# Fitting a minibinder to an anti-sigma factor antagonist

A glycine sits in a helix at the heart of this site. With no side chain, it leaves a shallow space that a partner can cover. The target is an anti-sigma factor antagonist from Coriobacteriales, possibly a single domain of it, and the partner is a helical minibinder of 81 residues. Every structure and binding outcome here is computed, not measured.

Target sequence: MELAITTHPSAERYLIVVEGEIDISNADKLRNAIDLALEQPTERVELDFSQVPYIDSTGIGVLVGAARRASERERALSITGAQPNVLRVAQLLGVDKDISISAA

Starting binder: SRLRAYEQMFEELIALLIYAYDQGAGPEPIGMVLDHLEEIAKKVKPSDYFRRNPEARRRVEEFAEREEDEEIREMLRELLR

In silico complex, binder last:
């Protein structure tokens, strides 16, 4: 159940590449990575979910919380490469209305 | 600490529950959130959280009062104990 997170900061974008299933055992690792990115001056934080086949509601809770913190700082948080399960869970919970999520 | 991590997850899941209700989510996604809240509630003190967050408690009480699905309503009530 190990989640792999790799970061690629740049002037335009702080890229976070996530690999693995997101659940209660590792959702805090994702939260910490996003919070570190939000401490940087970069205007945009992008989560590459192309290697994330599954997310549960604990992971979605992390994303909603992170999006709120980003918005308070006038920063953009987006998700790219969303696979069908991730997109479905986000849509069922309505979070795609407040988080920019694009499909793979 | 592990307890702190669970407390953060509980807080995030309560926020997600409120968010999902505000978005008009149906019983399936609401039940998904409540399943995880039930699991985490075994590792934290929900009463401590709700004591510190009376607005969140009020929102969840309102959801329980208005919820038509019997199983989901009972899960919400259990969370508030």
């Amino acid at each position: 159940m190990e989640l792999a997170i790799t970061t690629h900061p740049s002037a335009e974008r702080y890229l976070i590449v996530v690999e693995g299933e997101i659940d209660i055992s590792n959702a805090d690792k994702l939260r910490n990575a996003i919070d570190l990115a939000l401490e940087q001056p970069t205007e945009r934080v992008e989560l590459d979910f192309s290697q994330v086949p599954y997310i549960d509601s604990t992971g979605i809770g992390v994303l909603v919380g992170a999006a709120r913190r980003a918005s308070e700082r006038e920063r953009a948080l987006s998700i790219t490469g969303a696979q069908p399960n991730v997109l479905r869970v986000a849509q069922l919970l309505g979070v795609d209305k407040d988080i920019s999520i694009s499909a793979a | 600490s592990r307890l702190r991590a669970y407390e953060q997850m509980f807080e995030e899941l309560i926020a997600l529950l409120i968010y999902a209700y505000d978005q008009g989510a149906g019983p399936e996604p609401i039940g998904m959130v409540l399943d995880h809240l039930e699991e985490i509630a075994k590792k934290v003190k929900p009463s401590d959280y709700f004591r510190r967050n009376p607005e969140a408690r009020r929102r969840v009480e309102e959801f329980a009062e208005r919820e038509e699905d019997e199983e989901i309503r009972e899960m919400l009530r259990e969370l508030l104990r």

The glycine is target G61. Binder helix 1 crosses it, running from target D28 and R31 toward G94 and D98, while helix 2 meets target L92, L93 and D56. Each step changes the incumbent, the best binder so far, and only advantageous steps are carried forward.

## Step 1: V33L

V33, on binder helix 2, only grazes target S57 and L93. What does a larger leucine do here?

Prediction: The change is predicted to be highly damaging. L33 rests against target L93, but binder L16, Y19 and E28 lose contacts with target S57, G94 and R88, respectively. The extra bulk may shift how the whole binder sits.

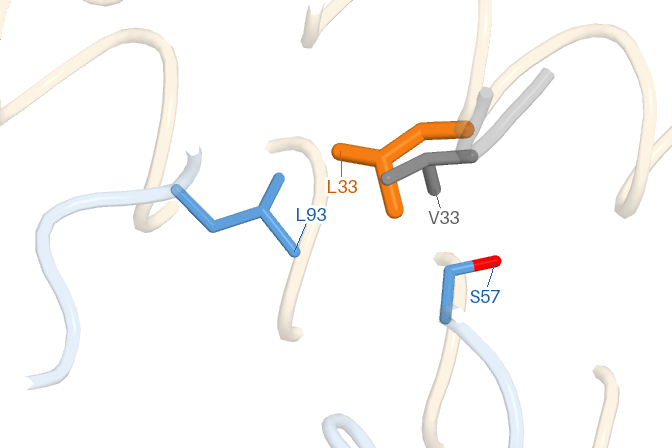
V33L beside target S57 and L93, with the old side chain gray, the new one orange and target residues blue. Here and below, any dashes link polar atoms that lie close in one sampled model; a bond that most other predictions lack is treated as absent in the text.

## Step 2: E12D

E12, on binder helix 1, forms a salt bridge with target R31 and lies against R31 and V62. What if the acid is one carbon shorter?

Prediction: Shortening it is predicted to be damaging. D12 keeps the salt bridge and touches target G61, but gives up the packing against R31 and V62. In this setting, preserving the charge seems insufficient.

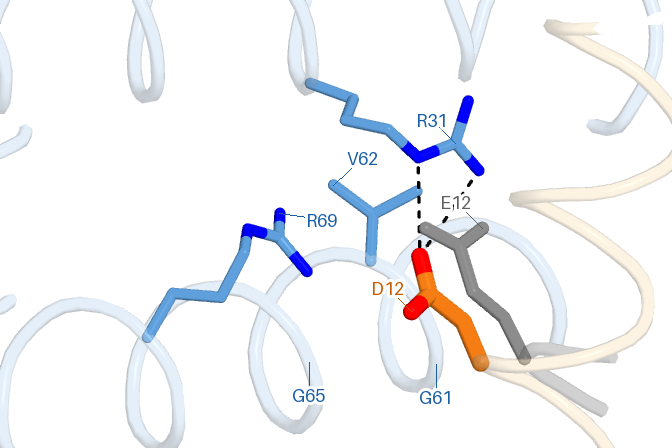
E12D with target R31, G61, V62, G65 and R69.

## Step 3: M9R and L13V

On binder helix 1, M9 touches target I24 and D28, and L13 touches target S57 and T58. How do arginine and valine fare in their places?

Prediction: Together they are predicted to be severely damaging. R9 pairs with target D28 and hydrogen-bonds to the I24 backbone, but comes close to the positive R31. V13 reaches only target T58, and binder E12, E28 and H36 also lose contacts. Charge repulsion and thinner packing could both contribute.

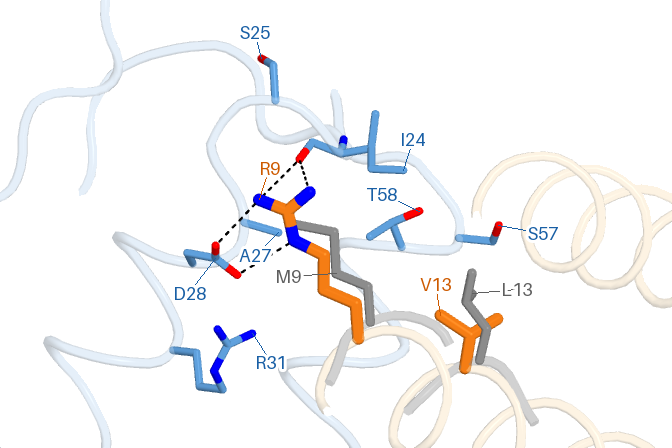
M9R and L13V near target I24, D28, R31, S57 and T58.

## Step 4: E12I and H36R

Binder E12 pairs with target R31, while H36, on helix 2, hydrogen-bonds to target D56 and S57 and leans on D56 and T58. What follows from removing a charge at 12 and adding one at 36?

Prediction: This step is predicted to be damaging. I12 touches target G61, and R36 forms a salt bridge with target D56. The new bridge apparently cannot repay the lost one and the lost hydrogen bonds, though neither change is tested alone.

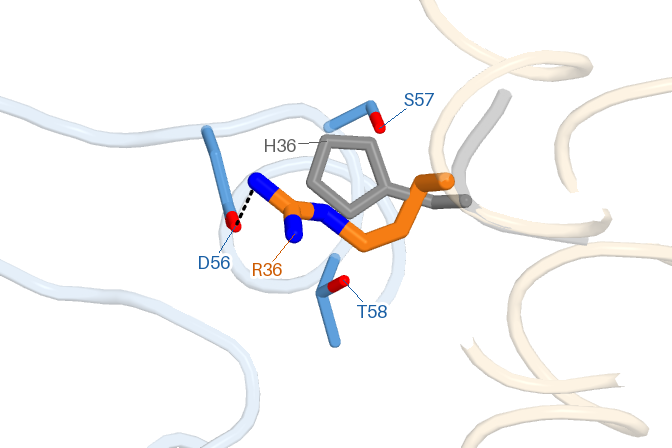
H36R beside target D56, S57 and T58.

## Step 5: L16S

L16, on binder helix 1, nestles among target S57, I60, G61 and L93. What happens with a small, polar serine?

Prediction: Serine is predicted to be highly damaging, and the binder can no longer be placed reliably on the target. Leucine probably fills the space over the glycine, burying nonpolar surface that serine cannot cover.

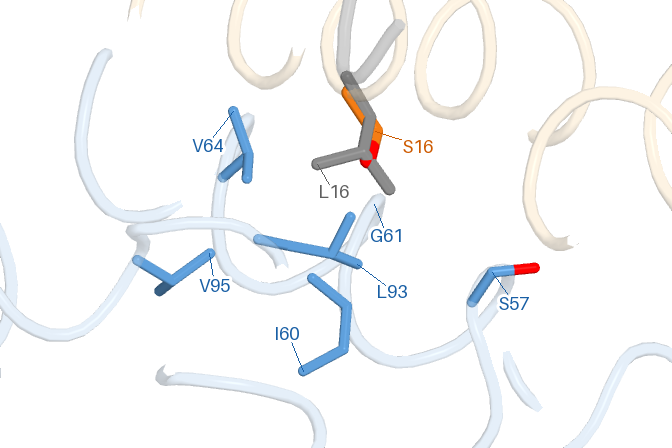
L16S among target S57, I60, G61, V64, L93 and V95.

## Step 6: E12N and L13N

Binder E12 contacts target R31 and V62, and its neighbour L13 covers target S57 and T58. How does the interface respond to asparagine at both?

Prediction: The pair is predicted to be severely damaging, with no dependable bound arrangement to inspect. Losing a salt bridge while putting a polar amide into a packed spot is a plausible cause.

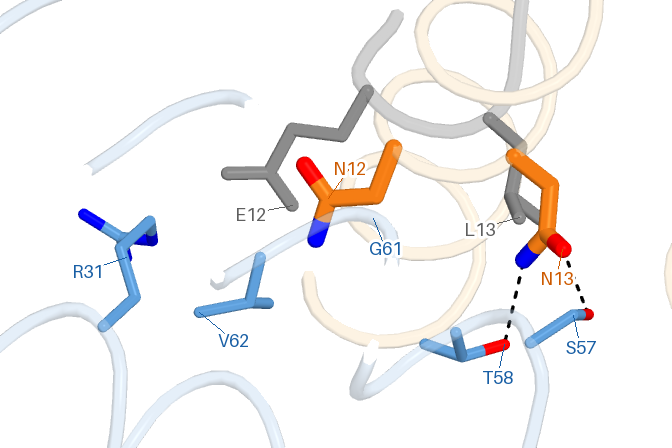
E12N and L13N with target R31, S57, T58, G61 and V62.

## Step 7: H36Q

Binder H36 sits against target D56 and T58, hydrogen-bonding to D56 and S57. What comes of swapping its ring for glutamine's amide?

Prediction: The swap is predicted to be advantageous, and H36Q enters the incumbent. Q36 hydrogen-bonds to target D56 and T58, while binder A5 and E12 gain contacts with target D28 and G61, respectively. A flexible amide, able to donate and accept hydrogen bonds, may match this polar patch more closely.

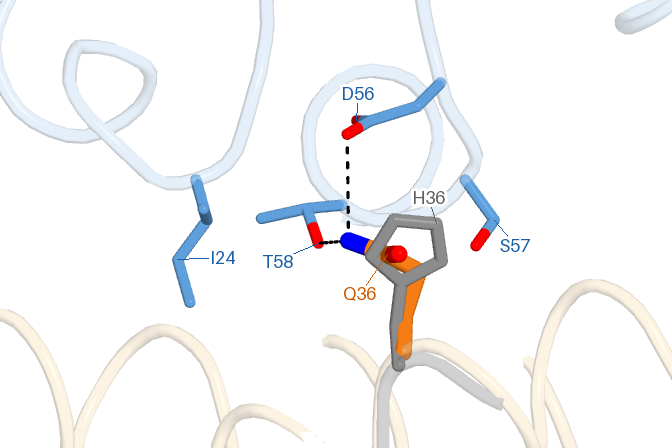
H36Q near target I24, D56, S57 and T58.

## Step 8: R2Y and P29L

Binder R2, early in helix 1, forms a salt bridge with target D28, and P29, in helix 2, rests on target L92 and L93. What do tyrosine and leucine bring?

Prediction: They are predicted to be highly damaging, and no convincing complex emerges. The lost charge, the added bulk at 29 or the removal of proline's rigidity might be responsible.

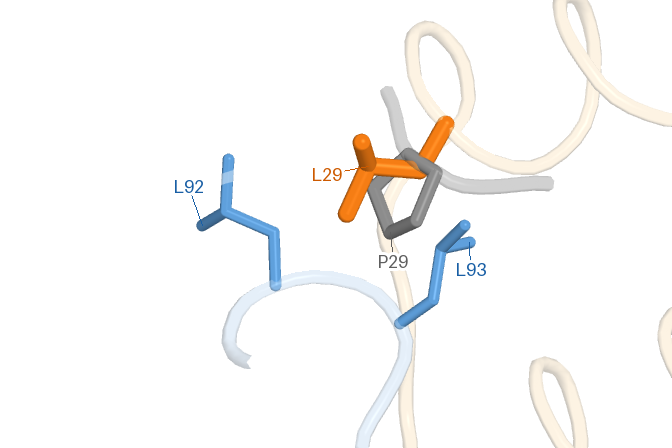
P29L beside target L92 and L93.

## Step 9: E12D

With Q36 in place, binder E12 touches target G61 as well as R31 and V62. How does aspartate fare in this background?

Prediction: Again it is predicted to be damaging. D12 retains the bridge to target R31 and the G61 contact, but no longer lies against R31 or V62, which probably explains the cost.

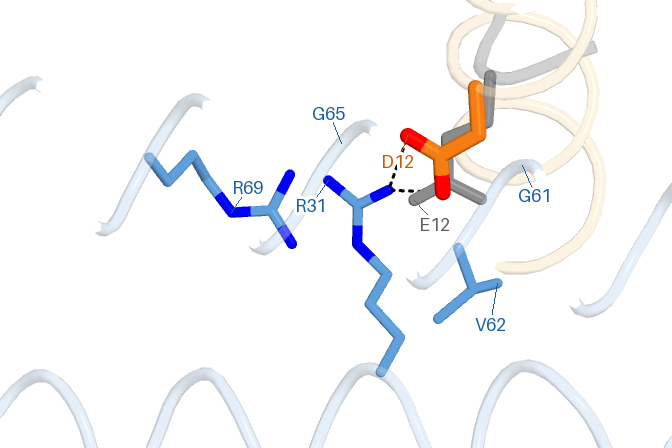
E12D near target R31, G61, V62, G65 and R69.

## Step 10: P29K and M32Y

On binder helix 2, P29 meets target L92 and L93, while M32 touches target V89 and makes a backbone hydrogen bond to S57. What if they become lysine and tyrosine?

Prediction: The combination is predicted to be severely damaging, leaving the binder's position uncertain. A charge beside the target's leucines may be unwelcome, as may a rigid ring in place of pliable methionine.

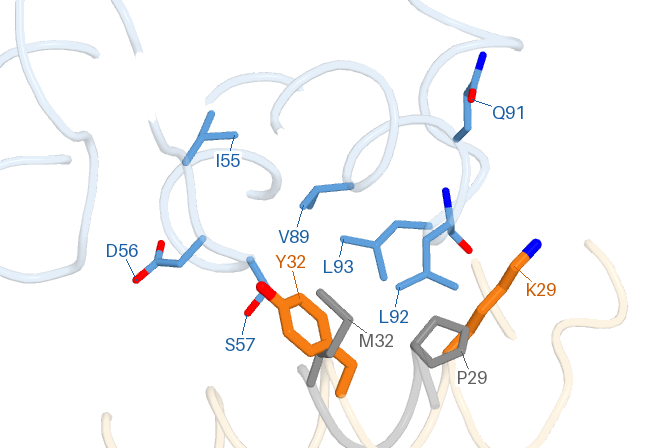
P29K and M32Y with target S57, V89, L92 and L93.

## Step 11: R51A

R51, on binder helix 3, has no lasting contact with the target. Does trimming it to alanine matter?

Prediction: Alanine is predicted to be tolerated, and the incumbent stays. A51 does not engage the target either, the likely reason that little changes.

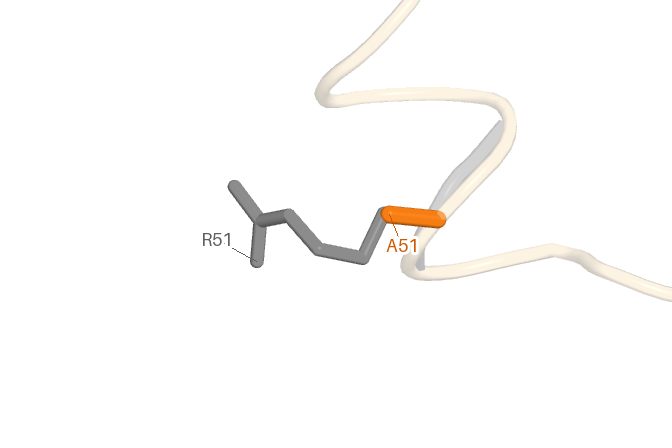
R51A, with no target residue near enough to draw.

## Step 12: R2Y and P29A

Binder R2 pairs with target D28, and binder P29 lies on target L92 and L93. What happens when tyrosine at 2 comes with alanine at 29?

Prediction: This version is predicted to be damaging. Y2 makes no stable contact, A29 still meets the leucines, and binder M32 shifts its packing from target V89 to S57. The contacts gained by binder A5 and E12 in step 7 vanish. Since step 8 shares R2Y and fares worse, position 29 seems to accept alanine more readily than leucine.

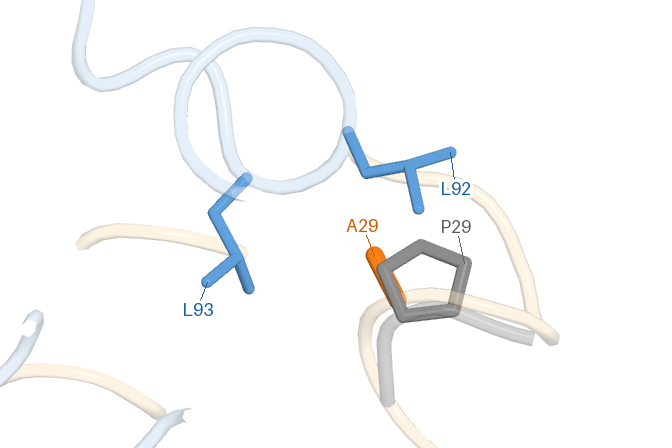
P29A beside target L92 and L93.

## Step 13: D48E

D48, on binder helix 3, makes no persistent target contact. What does lengthening this acid do?

Prediction: The change is predicted to be tolerated, but is not kept. E48 preserves the charge and likewise stays off the target, so it presumably has little to alter.

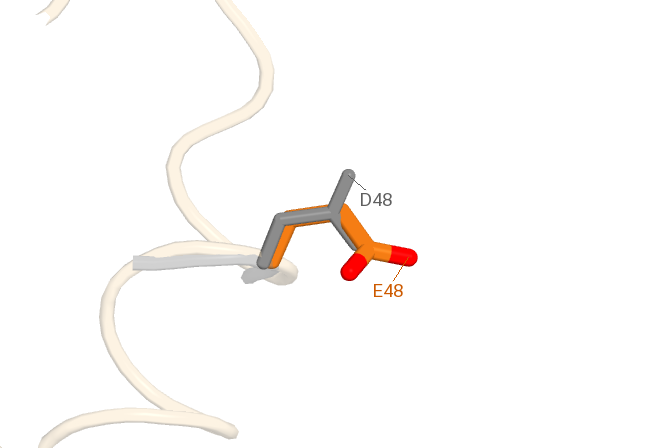
D48E, with no target residue close enough to show.

## Step 14: L16F and M32A

Binder L16 covers target S57, I60 and G61, and the side chain of binder M32 reaches target V89. What if the first grows and the second shrinks?

Prediction: The result is predicted to be highly damaging, with no trustworthy placement of the binder. Phenylalanine may fit poorly over the glycine, or alanine may leave a gap, and this step cannot separate the two.

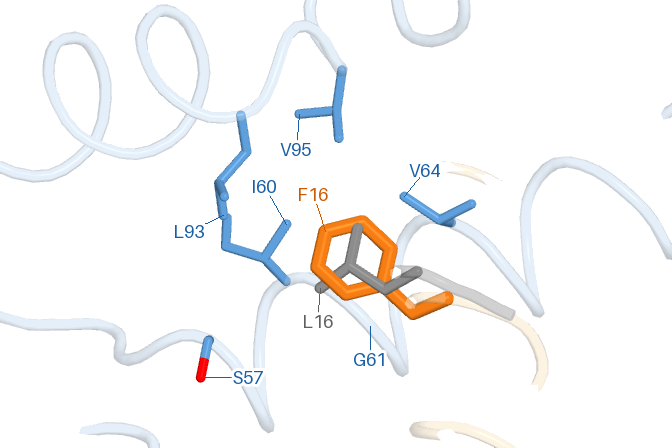
L16F among target S57, I60, G61, V64, L93 and V95.

## Step 15: Y19R and R59K

Y19, on binder helix 1, lies against target G94, V95 and D98, hydrogen-bonding to D98 and the G94 backbone. Binder R59, on helix 4, has no regular target partner. How do arginine at 19 and lysine at 59 compare?

Prediction: They are predicted to be tolerated, leaving the incumbent in place. R19 pairs with target D98, touches V95 and hydrogen-bonds to the backbone of L93 and G94, while binder K59 stays unengaged. The new interactions seem to roughly balance the old.

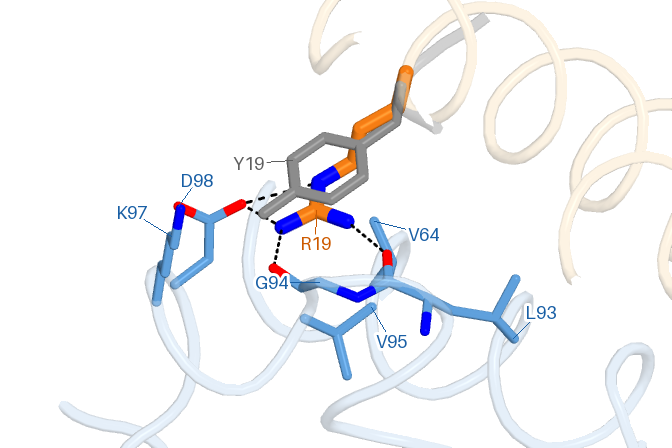
Y19R near target L93, G94, V95 and D98.

## Step 16: R2K and A20S

On binder helix 1, R2 bridges to target D28 and A20 just brushes target L93. What is the effect of lysine and serine here?

Prediction: These changes are predicted to be damaging. S20 hydrogen-bonds to the backbone of target L93, but K2 loses the bridge and binder M32 leaves target V89. Lysine may be a poor substitute for arginine's reach, or the hydroxyl may be costly to bury.

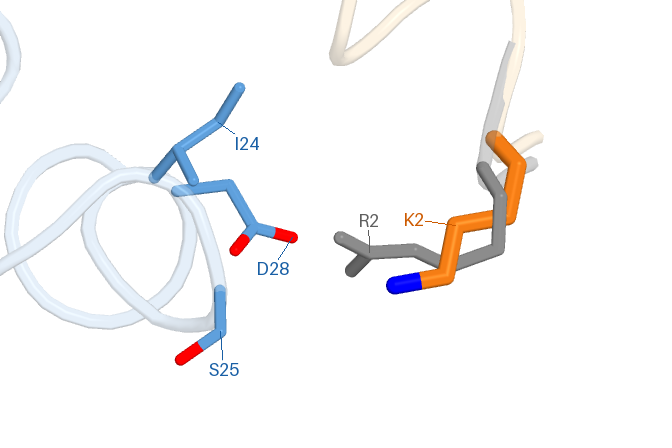
R2K near target I24, S25 and D28.

## Step 17: Q8N and Y19L

On binder helix 1, Q8 touches and hydrogen-bonds to target R31, while Y19 touches target V95 and hydrogen-bonds to G94 and D98. What follows from a shorter amide at 8 and leucine at 19?

Prediction: The pair is predicted to be advantageous, and both join the incumbent. Those hydrogen bonds disappear, but N8 still touches target R31, and L19 settles against target V64, V95 and D98. Binder L16 gains target L93, and binder Q23 gains target G94 and K97, although binder M32 loses target V89. Closer nonpolar packing may explain the benefit, but neither change can be credited alone.

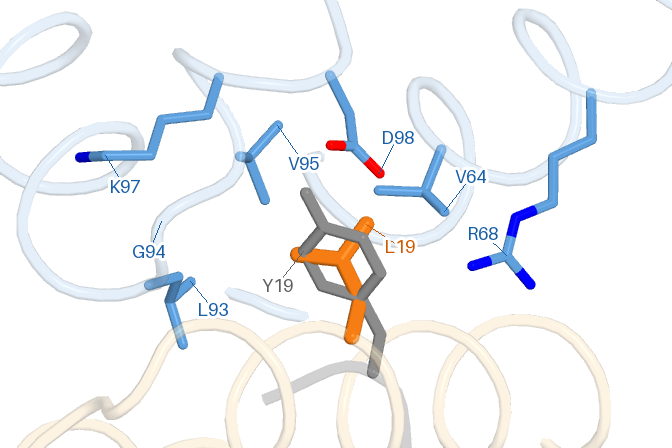
Y19L with target V64, G94, V95, K97 and D98.

## Step 18: E12D and Q23Y

Binder E12 pairs with target R31 and touches G61 and V62. Further along helix 1, Q23 meets target G94 and K97 and hydrogen-bonds to D98. What do aspartate at 12 and tyrosine at 23 do together?

Prediction: They are predicted to be advantageous, and both are kept. D12 now bridges to target R31 and R69 while touching G61 and V62. Y23 lies across target L93, G94 and K97, and binder L19 and V33 gain contacts with target G94 and L93, respectively. Since E12D alone is unfavorable in earlier backgrounds, tyrosine or the changes of step 17 may seat the helix in a way that suits the shorter acid.

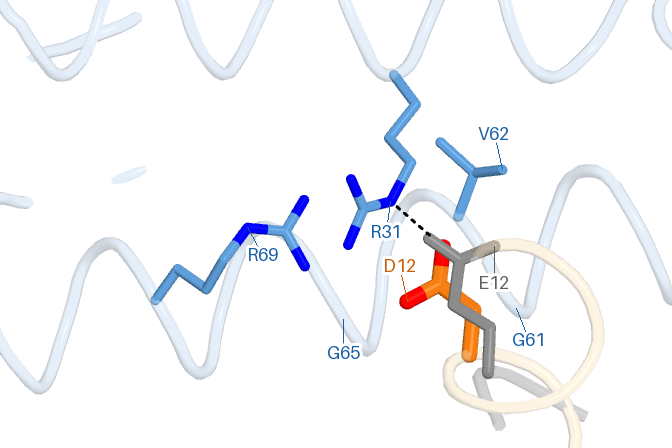
E12D among target R31, G61, V62, G65 and R69.

## What does this target want from a binder?

The best design carries Q8N, E12D, Y19L, Q23Y and H36Q. It is predicted to be far better than the start, and its interface is modelled with confidence.

Final binder: SRLRAYENMFEDLIALLILAYDYGAGPEPIGMVLDQLEEIAKKVKPSDYFRRNPEARRRVEEFAEREEDEEIREMLRELLR

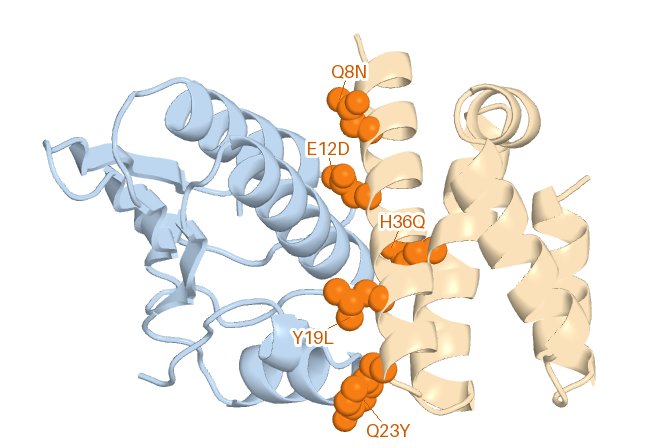
The final complex, with the target pale blue, the binder pale orange and side chains that differ from the start as orange spheres.

The predictions favor a nonpolar stripe along binder helix 1. L16 over target G61 has the clearest support, flanked by M9 and L13 near target I24 and T58. In the combinations tried, L19 against target V64 and V95 and Y23 across target L93, G94 and K97 extend that stripe.

Beside it, they favor an acid at binder position 12 facing target R31, with its preferred length apparently depending on the other changes, and glutamine at 36 for target D56 and T58. On helix 2, compact P29 and V33 suit the target's leucine patch. Binder R2 seems worth retaining, although it is never changed alone, while positions 48, 51 and 59 tolerate the changes tried.

The predictions disfavor serine at binder position 16 and leucine at 33, along with combinations that enlarge 16, 29 or 32, put a positive charge at 9, or remove the charge at 12. A new salt bridge or hydrogen bond is no guarantee of better predicted binding, so each has to be weighed against the contacts lost around it.